A phenylalanine on a strand of the target, a DUF4314 domain-containing protein from Bacillota, sat at the heart of this site, touched by both chains of an antibody Fv. Nobody measured binding here: every structure and outcome came from a structure prediction model.

The target: MKLPSKEKLEYLRSFYARGRIVVLGEMKDAQAPPPGTYGEIQGVDDAGNILVRWDNGSCLSLILDVDTFFIVKHRPEDIGK

The starting Fv: VH: QVQLQESGPGLVKPSETLSLTCTVSGFSISSYFWHWVRQAPGKGLEWLGVILYTGITYYNTPFTSRLTISVDTSKNQFSLKLSSVTAADTAVYYCARMSGGGLEHWGQGTLVTVSS VL: EIVLTQSPDFQSVTPKEKVTITCRASQSVISALHWYQQKPDQSPKLLIKHASTLQSGIPSRFSGSGSGTDFTLTINSLEAEDAATYYCQQGVTEEFTFGQGTKLEIK

A model of the two together, with the target as the first chain:
């Protein structure tokens, strides 16, 4: 397992900034949220995993090169409200 | 073996709706993101949109008013409709499955010609 | 929208030479940059995921590098069957984009 460089972590933390919204495609974990669950990015840990607070209550991290997800501008309901 | 196969009419008249279906075999459509990509003759790849099996869709911005992607999980299929077509929509249309951020599995593509 | 610009658009190459294709993103995609090979009349084929992860069944002469905005695909001893068009692609945002393509031909 390779830890990201300090420079790569800085880029990851800037791009996967706290407050950005994601939608889950697939996560291979028995505790994974259902596909299509939205979440809010909380940060990036020292291993380069993306910390997420999922709308179903889960806090499982996204593994960048393994899990399937999109960053989106808004949840469907958030536009205008 | 995972296989994707596009099907639908190869000739569409201008102003009509282009309609294609991608049939997935060798595994279930019940997760992942499912994409449509096209390629005009002699041109590069152009992403059209994506659907998750739950019905969540994201479309490339120029197509948002004309494009509908839908899924039928009971048939293990997802589909594309592009309305109000012109000659500029003539292309090979590919369906693809995204895994780990990349498009790992592609259909063989189907040429759709828009001709008056 | 993230625009991917490849260089060169076209290159005529000699077998056994080292070939380098670049892809520049208009904003950082970190390592969410993927490379595809497309031979005439065929579907695209995924070569490399996440800038540098070589896919199963792809010859070891192919490699990828880069992060942020500047990425490189390298073919480290070109073979005749590598004549194809190569595309970079990003998919970290809700809109996927492809580079315009780089066509390699054998002299």
């Amino acid at each position: 397992m390779k830890l990201p460089s300090k420079e790569k972590l800085e880029y990851l933390r800037s791009f996967y900034a706290r407050g950005r919204i994601v939608v889950l495609g697939e996560m291979k974990d028995a505790q994974a949220p259902p596909p299509g669950t939205y979440g809010e990015i909380q940060g990036v840990d020292d291993a380069g995993n993306i910390l997420v607070r999922w709308d179903n209550g889960s806090c499982l991290s996204l593994i960048l090169d393994v899990d399937t997800f999109f960053i989106v501008k808004h949840r469907p309901e958030d536009i205008g409200k | 073996q995972v296989q994707l196969q596009e099907s639908g009419p190869g000739l569409v008249k201008p102003s009509e709706t282009l309609s294609l279906t991608c049939t997935v075999s060798g595994f279930s459509i019940s997760s992942y993101f499912w994409h449509w990509v096209r390629q005009a003759p002699g041109k590069g790849l152009e992403w059209l949109g994506v659907i998750l099996y739950t019905g969540i869709t994201y479309y490339n911005t120029p197509f948002t008013s004309r494009l509908t992607i839908s899924v039928d999980t009971s048939k293990n299929q997802f589909s594309l409709k592009l309305s109000s077509v012109t000659a500029a929509d003539t292309a090979v249309y590919y369906c693809a499955r995204m895994s780990g951020g990349g498009l790992e599995h592609w259909g063989q593509g189907t040429l759709v010609t828009v001709s008056s | 929208e993230i625009v991917l610009t490849q260089s060169p658009d076209f290159q005529s190459v000699t077998p056994k030479e080292k070939v380098t294709i670049t892809c520049r993103a208009s904003q950082s995609v970190i390592s969410a940059l993927h490379w595809y090979q497309q031979k005439p009349d065929q579907s695209p084929k995924l070569l490399i995921k996440h800038a540098s992860t070589l896919q199963s069944g792809i010859p070891s002469r192919f490699s990828g590098s880069g992060s942020g905005t500047d990425f490189t695909l390298t073919i480290n001893s070109l073979e005749a069957e590598d004549a194809a068009t190569y595309y970079c692609q990003q998919g970290v945002t809700e809109e996927f984009t492809f580079g315009q393509g780089t066509k390699l031909e054998i002299k």

Numbering runs sequentially along each chain. Antibody residues carry a VH or VL label, and unlabelled residues belong to the target. That central phenylalanine was Phe70, and the site also took in an aromatic patch of Tyr11, Phe15 and Tyr16, along with the acidic Glu26 and Asp65. A script made each mutant from the best sequence so far, the working design.

The VH S31K mutant came first, and the predicted verdict was inconsequential. The CDR-H1 serine had only grazed Glu26 and Pro35, and lysine found no lasting partner despite the nearby negative charge. The working design kept its serine.

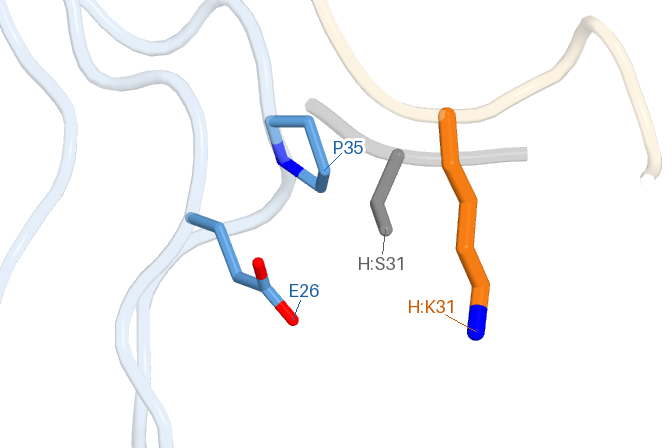
VH S31K near Glu26 and Pro35, with the old side chain in gray, the new one in orange and target residues in blue. In every panel, a dashed line is a polar contact in that particular model; the description keeps to bonds found in a majority of the models.

Taken alone, VL I30V was predicted to bind far more tightly than the working design. In CDR-L1, isoleucine had rested against Leu12, Phe15 and Tyr16. Valine kept Phe15 and Tyr16 and traded Leu12 for Tyr11. Still hydrophobic but one carbon smaller, it probably nestled more comfortably among the rings. This mutant became the working design.

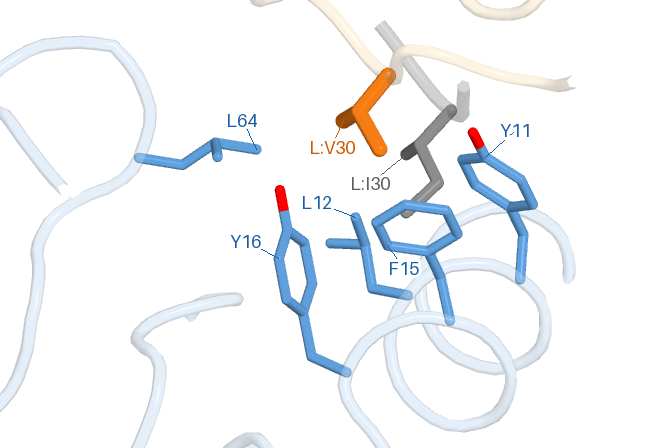
VL I30V with Tyr11, Leu12, Phe15, Tyr16 and Leu64.

In the presence of VH F33W and VL E94A, modelled binding appeared greatly enhanced. The CDR-H1 phenylalanine had lain against Val23, Leu24, Gly25 and Phe70. Tryptophan covered Val23, Gly25 and Gly36 and hydrogen-bonded to the Gly25 backbone, which its ring NH allows and a phenyl ring cannot offer. In CDR-L3, alanine kept the glutamate's contact with Phe70 but gave up Val72 and hydrogen bonds to the Ile71 and Lys73 backbones.

Elsewhere, VH Leu52 gained Pro35 and VH Ile56 gained Gly36, while VH Tyr32 released Glu26 and VH Tyr58 left Phe70. Tryptophan offered a tempting explanation, but the swaps were not tested separately. Both were carried forward.

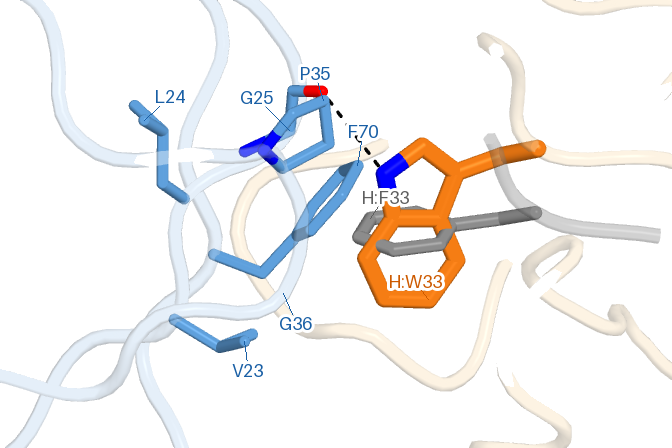
VH F33W with Val23, Leu24, Gly25, Gly36 and Phe70.

Here was the takeaway for VH G100Q with VL V30G and V92F: predicted binding deteriorated sharply. Glutamine in CDR-H3 preserved the backbone hydrogen bond to Glu26 and reached Lys28. Phenylalanine in CDR-L3 retained Phe15 and the backbone bond with Ile71, and also leaned on Ile71. Glycine, however, only brushed the aromatic patch where valine had fitted. That loss was a plausible cause, though not an isolated one, and the mutant was dropped.

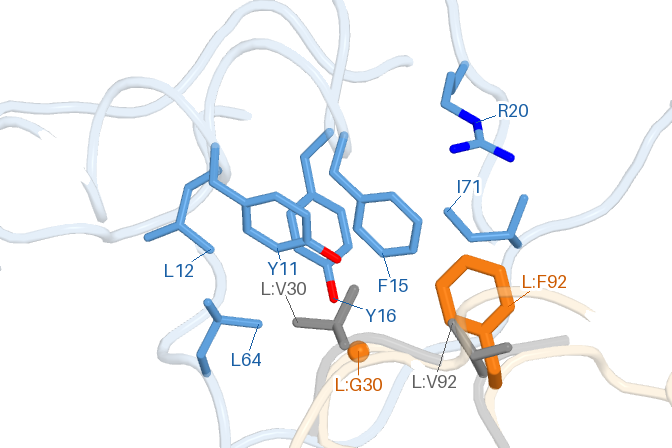
VL V92F and V30G with Tyr11, Phe15, Tyr16 and Ile71.

For VH S31G, I56L and M98L, the computed verdict was beneficial. Glycine, like serine, hardly met Pro35. The new CDR-H2 leucine lay against Tyr38, where isoleucine had touched Gly36, and the CDR-H3 leucine kept methionine's contact with Phe70 while losing Thr68. VH Trp33 also gained a hydrogen bond to the Leu24 backbone. Leucine's shape may have suited those aromatic surfaces, but the credit belonged to the set, and all three swaps joined the working design.

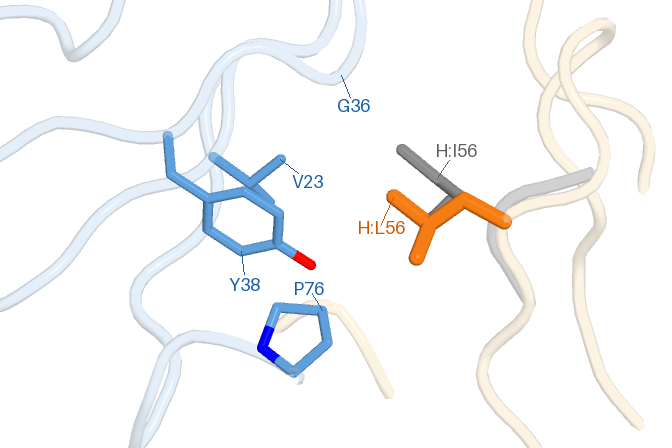
VH I56L with Val23, Gly36, Tyr38 and Pro76.

Taken together, VH G101Y, VL H50N and VL A94V were expected to loosen binding. The CDR-H3 glycine had bonded through its backbone to Thr68, a role that passed to VH Gly100, while tyrosine pressed against Asp65 and Val66 and hydrogen-bonded to their backbones. Asparagine in CDR-L2 stayed beside Asp65 without histidine's bond to its backbone. Valine kept Phe70 and added Val72 and a backbone bond with Ile71. These mostly richer contacts did not explain the decline, and none of the swaps was kept.

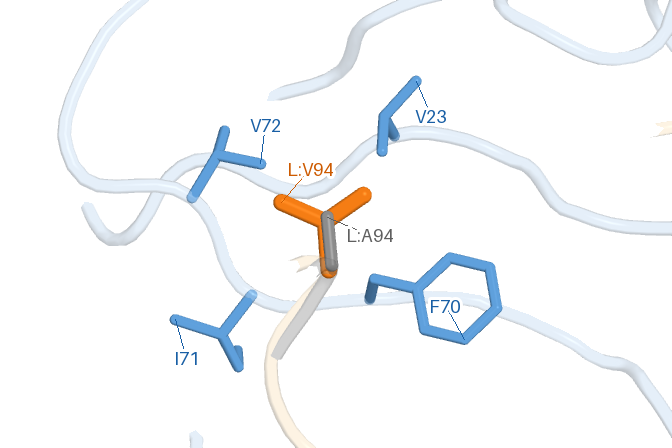
VL A94V with Val23, Phe70, Ile71 and Val72.

With VH L56V, VH L98M and VL V30I present, predicted binding appeared diminished. The shorter valine scarcely reached Tyr38, methionine regained Thr68 alongside Phe70, and VH Trp33 lost its bond to Leu24. Isoleucine added Leu12 and Leu64 to the aromatic contacts at VL position 30, although the earlier single swap suggested that its extra bulk was unhelpful. The working design stood.

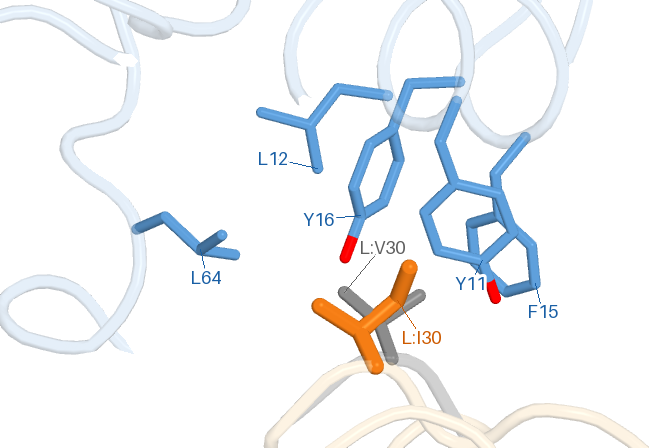
VL V30I with Tyr11, Leu12, Phe15, Tyr16 and Leu64.

The takeaway for VH Y32H was that computed binding held steady. By now this CDR-H1 tyrosine only skimmed Glu26, and histidine made no stable contact, so there was probably little to lose. Tyrosine stayed.

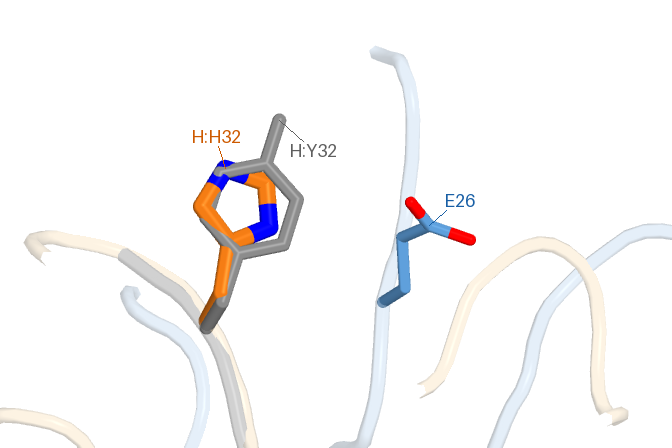
VH Y32H beside Glu26.

On VL H50S, the model's verdict was inconsequential. Serine still touched Asp65 but lacked histidine's hydrogen bond to its backbone, which suggested that neither this bond nor the ring contributed much. The swap was not adopted.

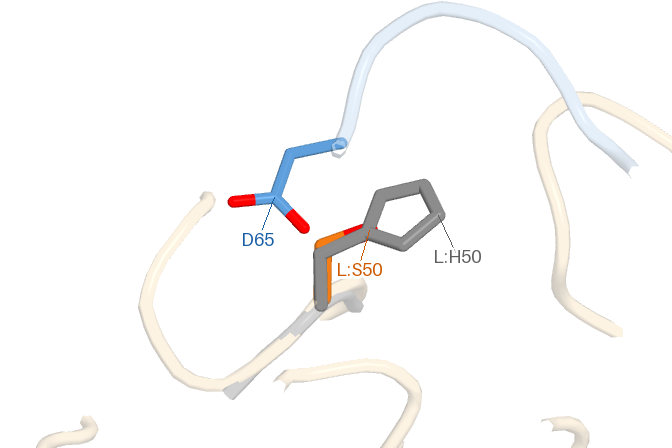
VL H50S beside Asp65.

As a group, VH Y58S, VH L98G and VL S28F were predicted to make binding far weaker. Serine in CDR-H2 lost tyrosine's hydrogen bond to Tyr38 and its contact with Val72, and glycine lost leucine's hold on Phe70. In CDR-L1, phenylalanine kept Phe15 but replaced a hydrogen bond to Tyr11 with packing. VH Trp33 picked up Phe70 and lost its Leu24 bond, and VH Leu56 came off Tyr38. Stripping side chains away from the target's strands probably hurt, though no single swap could be blamed. The mutant was discarded.

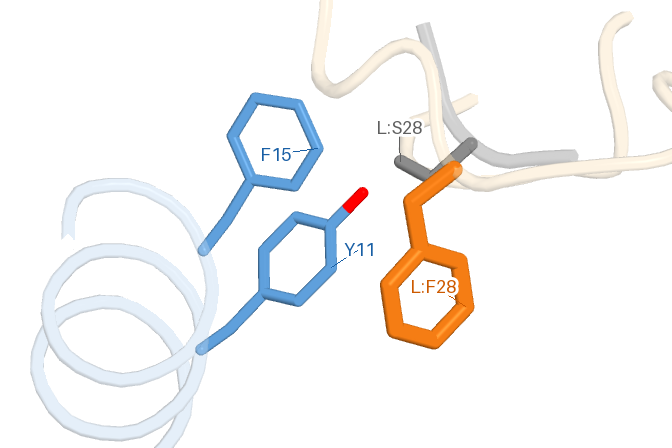
VL S28F with Tyr11 and Phe15.

In the presence of VH W33F, VH G100Q and VL V92A, modelled binding appeared greatly diminished. Phenylalanine kept Val23 and Gly25 and exchanged Gly36 for Phe69 and Phe70, but could not make tryptophan's hydrogen bonds. Glutamine touched Asp65, and the backbone bond to Glu26 disappeared. Alanine gave up valine's Phe15 contact and Ile71 bond, with its backbone bonding to Arg20 instead. VH Tyr53 replaced VH Leu52 on Pro35, and VL Ser28 left Phe15. Such widespread changes suggested that the whole Fv had shifted, and the swaps were set aside.

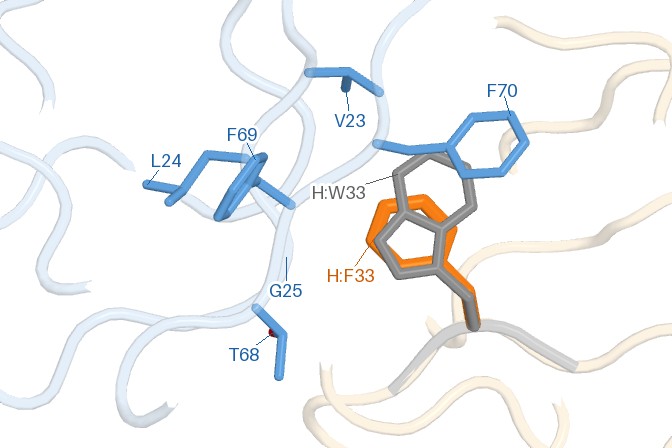
VH W33F, with the old binder laid onto the new pose, beside Val23, Leu24, Gly25, Phe69 and Phe70.

Here was the takeaway for VH L98V: predicted binding deteriorated. Leucine had reached Phe70, whereas valine had no consistent contact with the target, and nearby VH Gly100 lost its bond to Glu26. Valine was apparently too short to span the gap, so leucine remained.

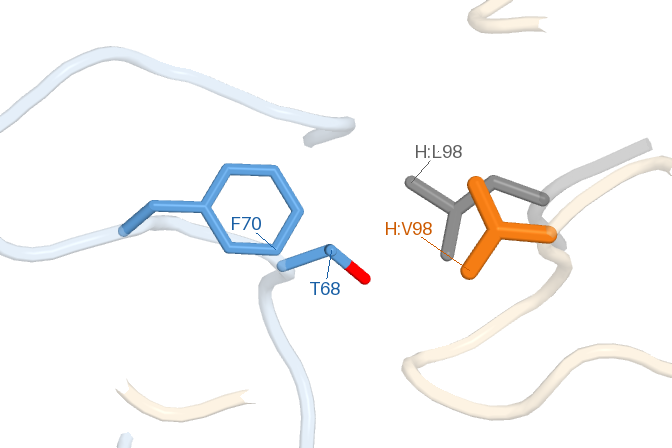
VH L98V with Thr68 and Phe70.

For VL S31F with G91I, the computed verdict was detrimental. The CDR-L1 serine had hydrogen-bonded to Asp65, and phenylalanine lay against Lys8 instead. In CDR-L3, isoleucine only grazed Phe69 and Phe70, just as glycine had. The missing hydrogen bond was the visible loss, but this pair could not establish it as the cause. Neither swap was retained.

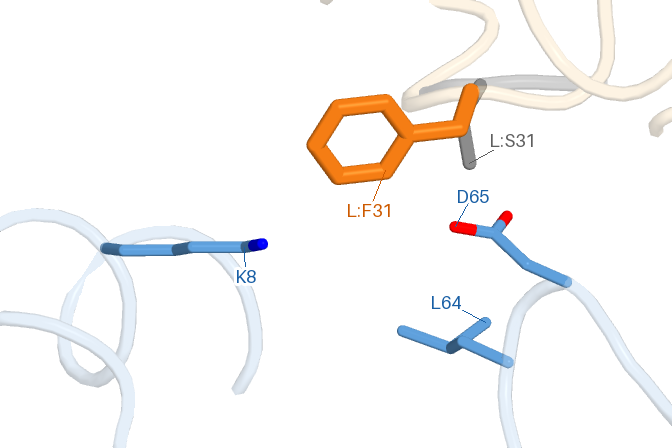
VL S31F with Lys8, Leu64 and Asp65.

Taken as a whole, the mutant with VH S30T, VH L56I and VL A94G was expected to bind less tightly than the working design. Neither serine nor threonine engaged the target from that spot in CDR-H1. Isoleucine made only glancing contact with Tyr38, where leucine had packed, and glycine likewise loosened alanine's contact with Phe70. VH Trp33 also lost Gly36. Small packing losses may have added up, and the working design was unchanged.

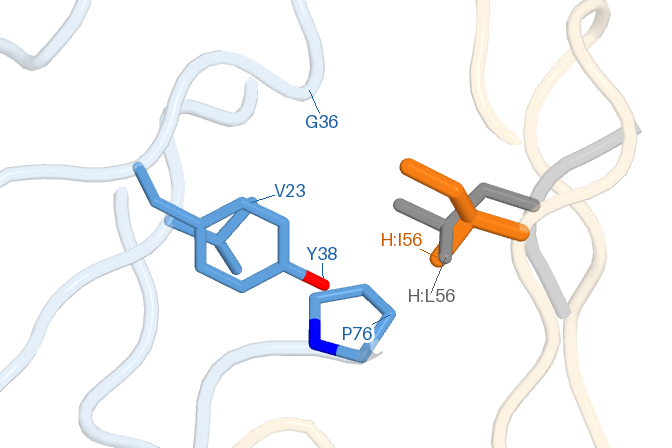
VH L56I with Val23, Gly36, Tyr38 and Pro76.

With only VL S31F present, predicted binding appeared diminished. Again, serine's hydrogen bond to Asp65 gave way to a ring against Lys8, so this swap was costly even without VL G91I. A small hydroxyl probably suited the acidic neighbour better than a bulky nonpolar ring, and serine stayed.

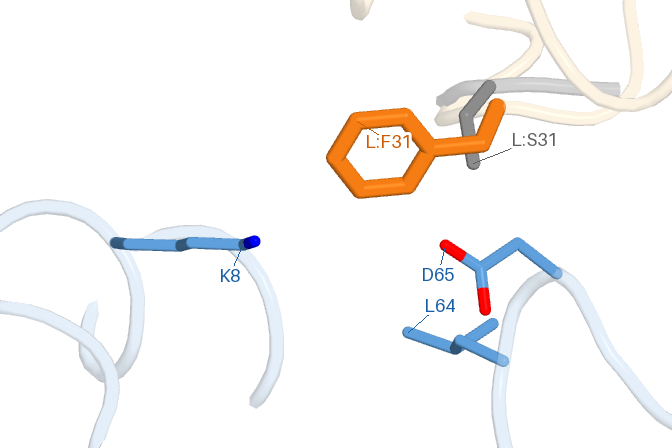
VL S31F beside Lys8, Leu64 and Asp65.

The best design overall carried VH S31G, F33W, I56L and M98L with VL I30V and E94A. It was predicted to bind far better than the starting Fv, with a confidently modelled interface.

Its sequence: VH: QVQLQESGPGLVKPSETLSLTCTVSGFSISGYWWHWVRQAPGKGLEWLGVILYTGLTYYNTPFTSRLTISVDTSKNQFSLKLSSVTAADTAVYYCARLSGGGLEHWGQGTLVTVSS VL: EIVLTQSPDFQSVTPKEKVTITCRASQSVVSALHWYQQKPDQSPKLLIKHASTLQSGIPSRFSGSGSGTDFTLTINSLEAEDAATYYCQQGVTAEFTFGQGTKLEIK

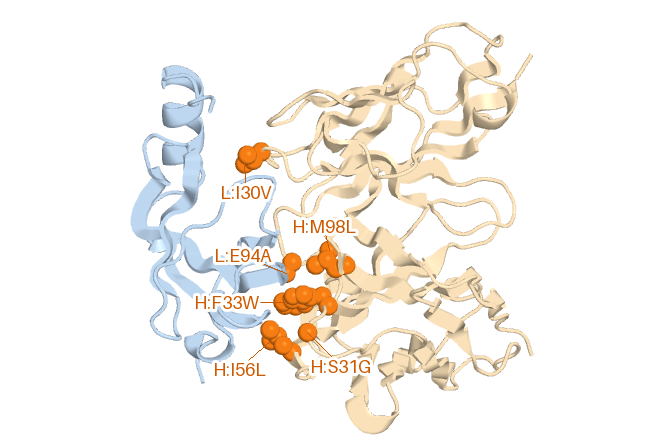
The final complex, with the target in pale blue, the binder in pale orange and side chains that differ from the start as orange spheres.

Along the target's strands, the predictions favored hydrophobic side chains with enough reach: VH Leu98 on Phe70, accompanied by VL Ala94 and VL Phe96, and VH Leu56 on Tyr38. They also favored designs with aromatics able to hydrogen-bond, namely VH Trp33 at the Leu24 and Gly25 backbones and VH Tyr58 at Tyr38. Of these positions, only VH 98 was tested alone, and VL 96 was never varied.

At the aromatic patch, the clearest predicted preference was a compact valine at VL 30, with VL Val92 also meeting Phe15. Beside Asp65, it was a small hydrogen-bond donor at VL 31. VH 31, VH 32 and VL 50 tolerated the single swaps tried. The models argued against isoleucine at VL 30, phenylalanine at VL 31 and a shortened side chain at VH 98, and, less directly, against trimming packing residues down to glycine or serine.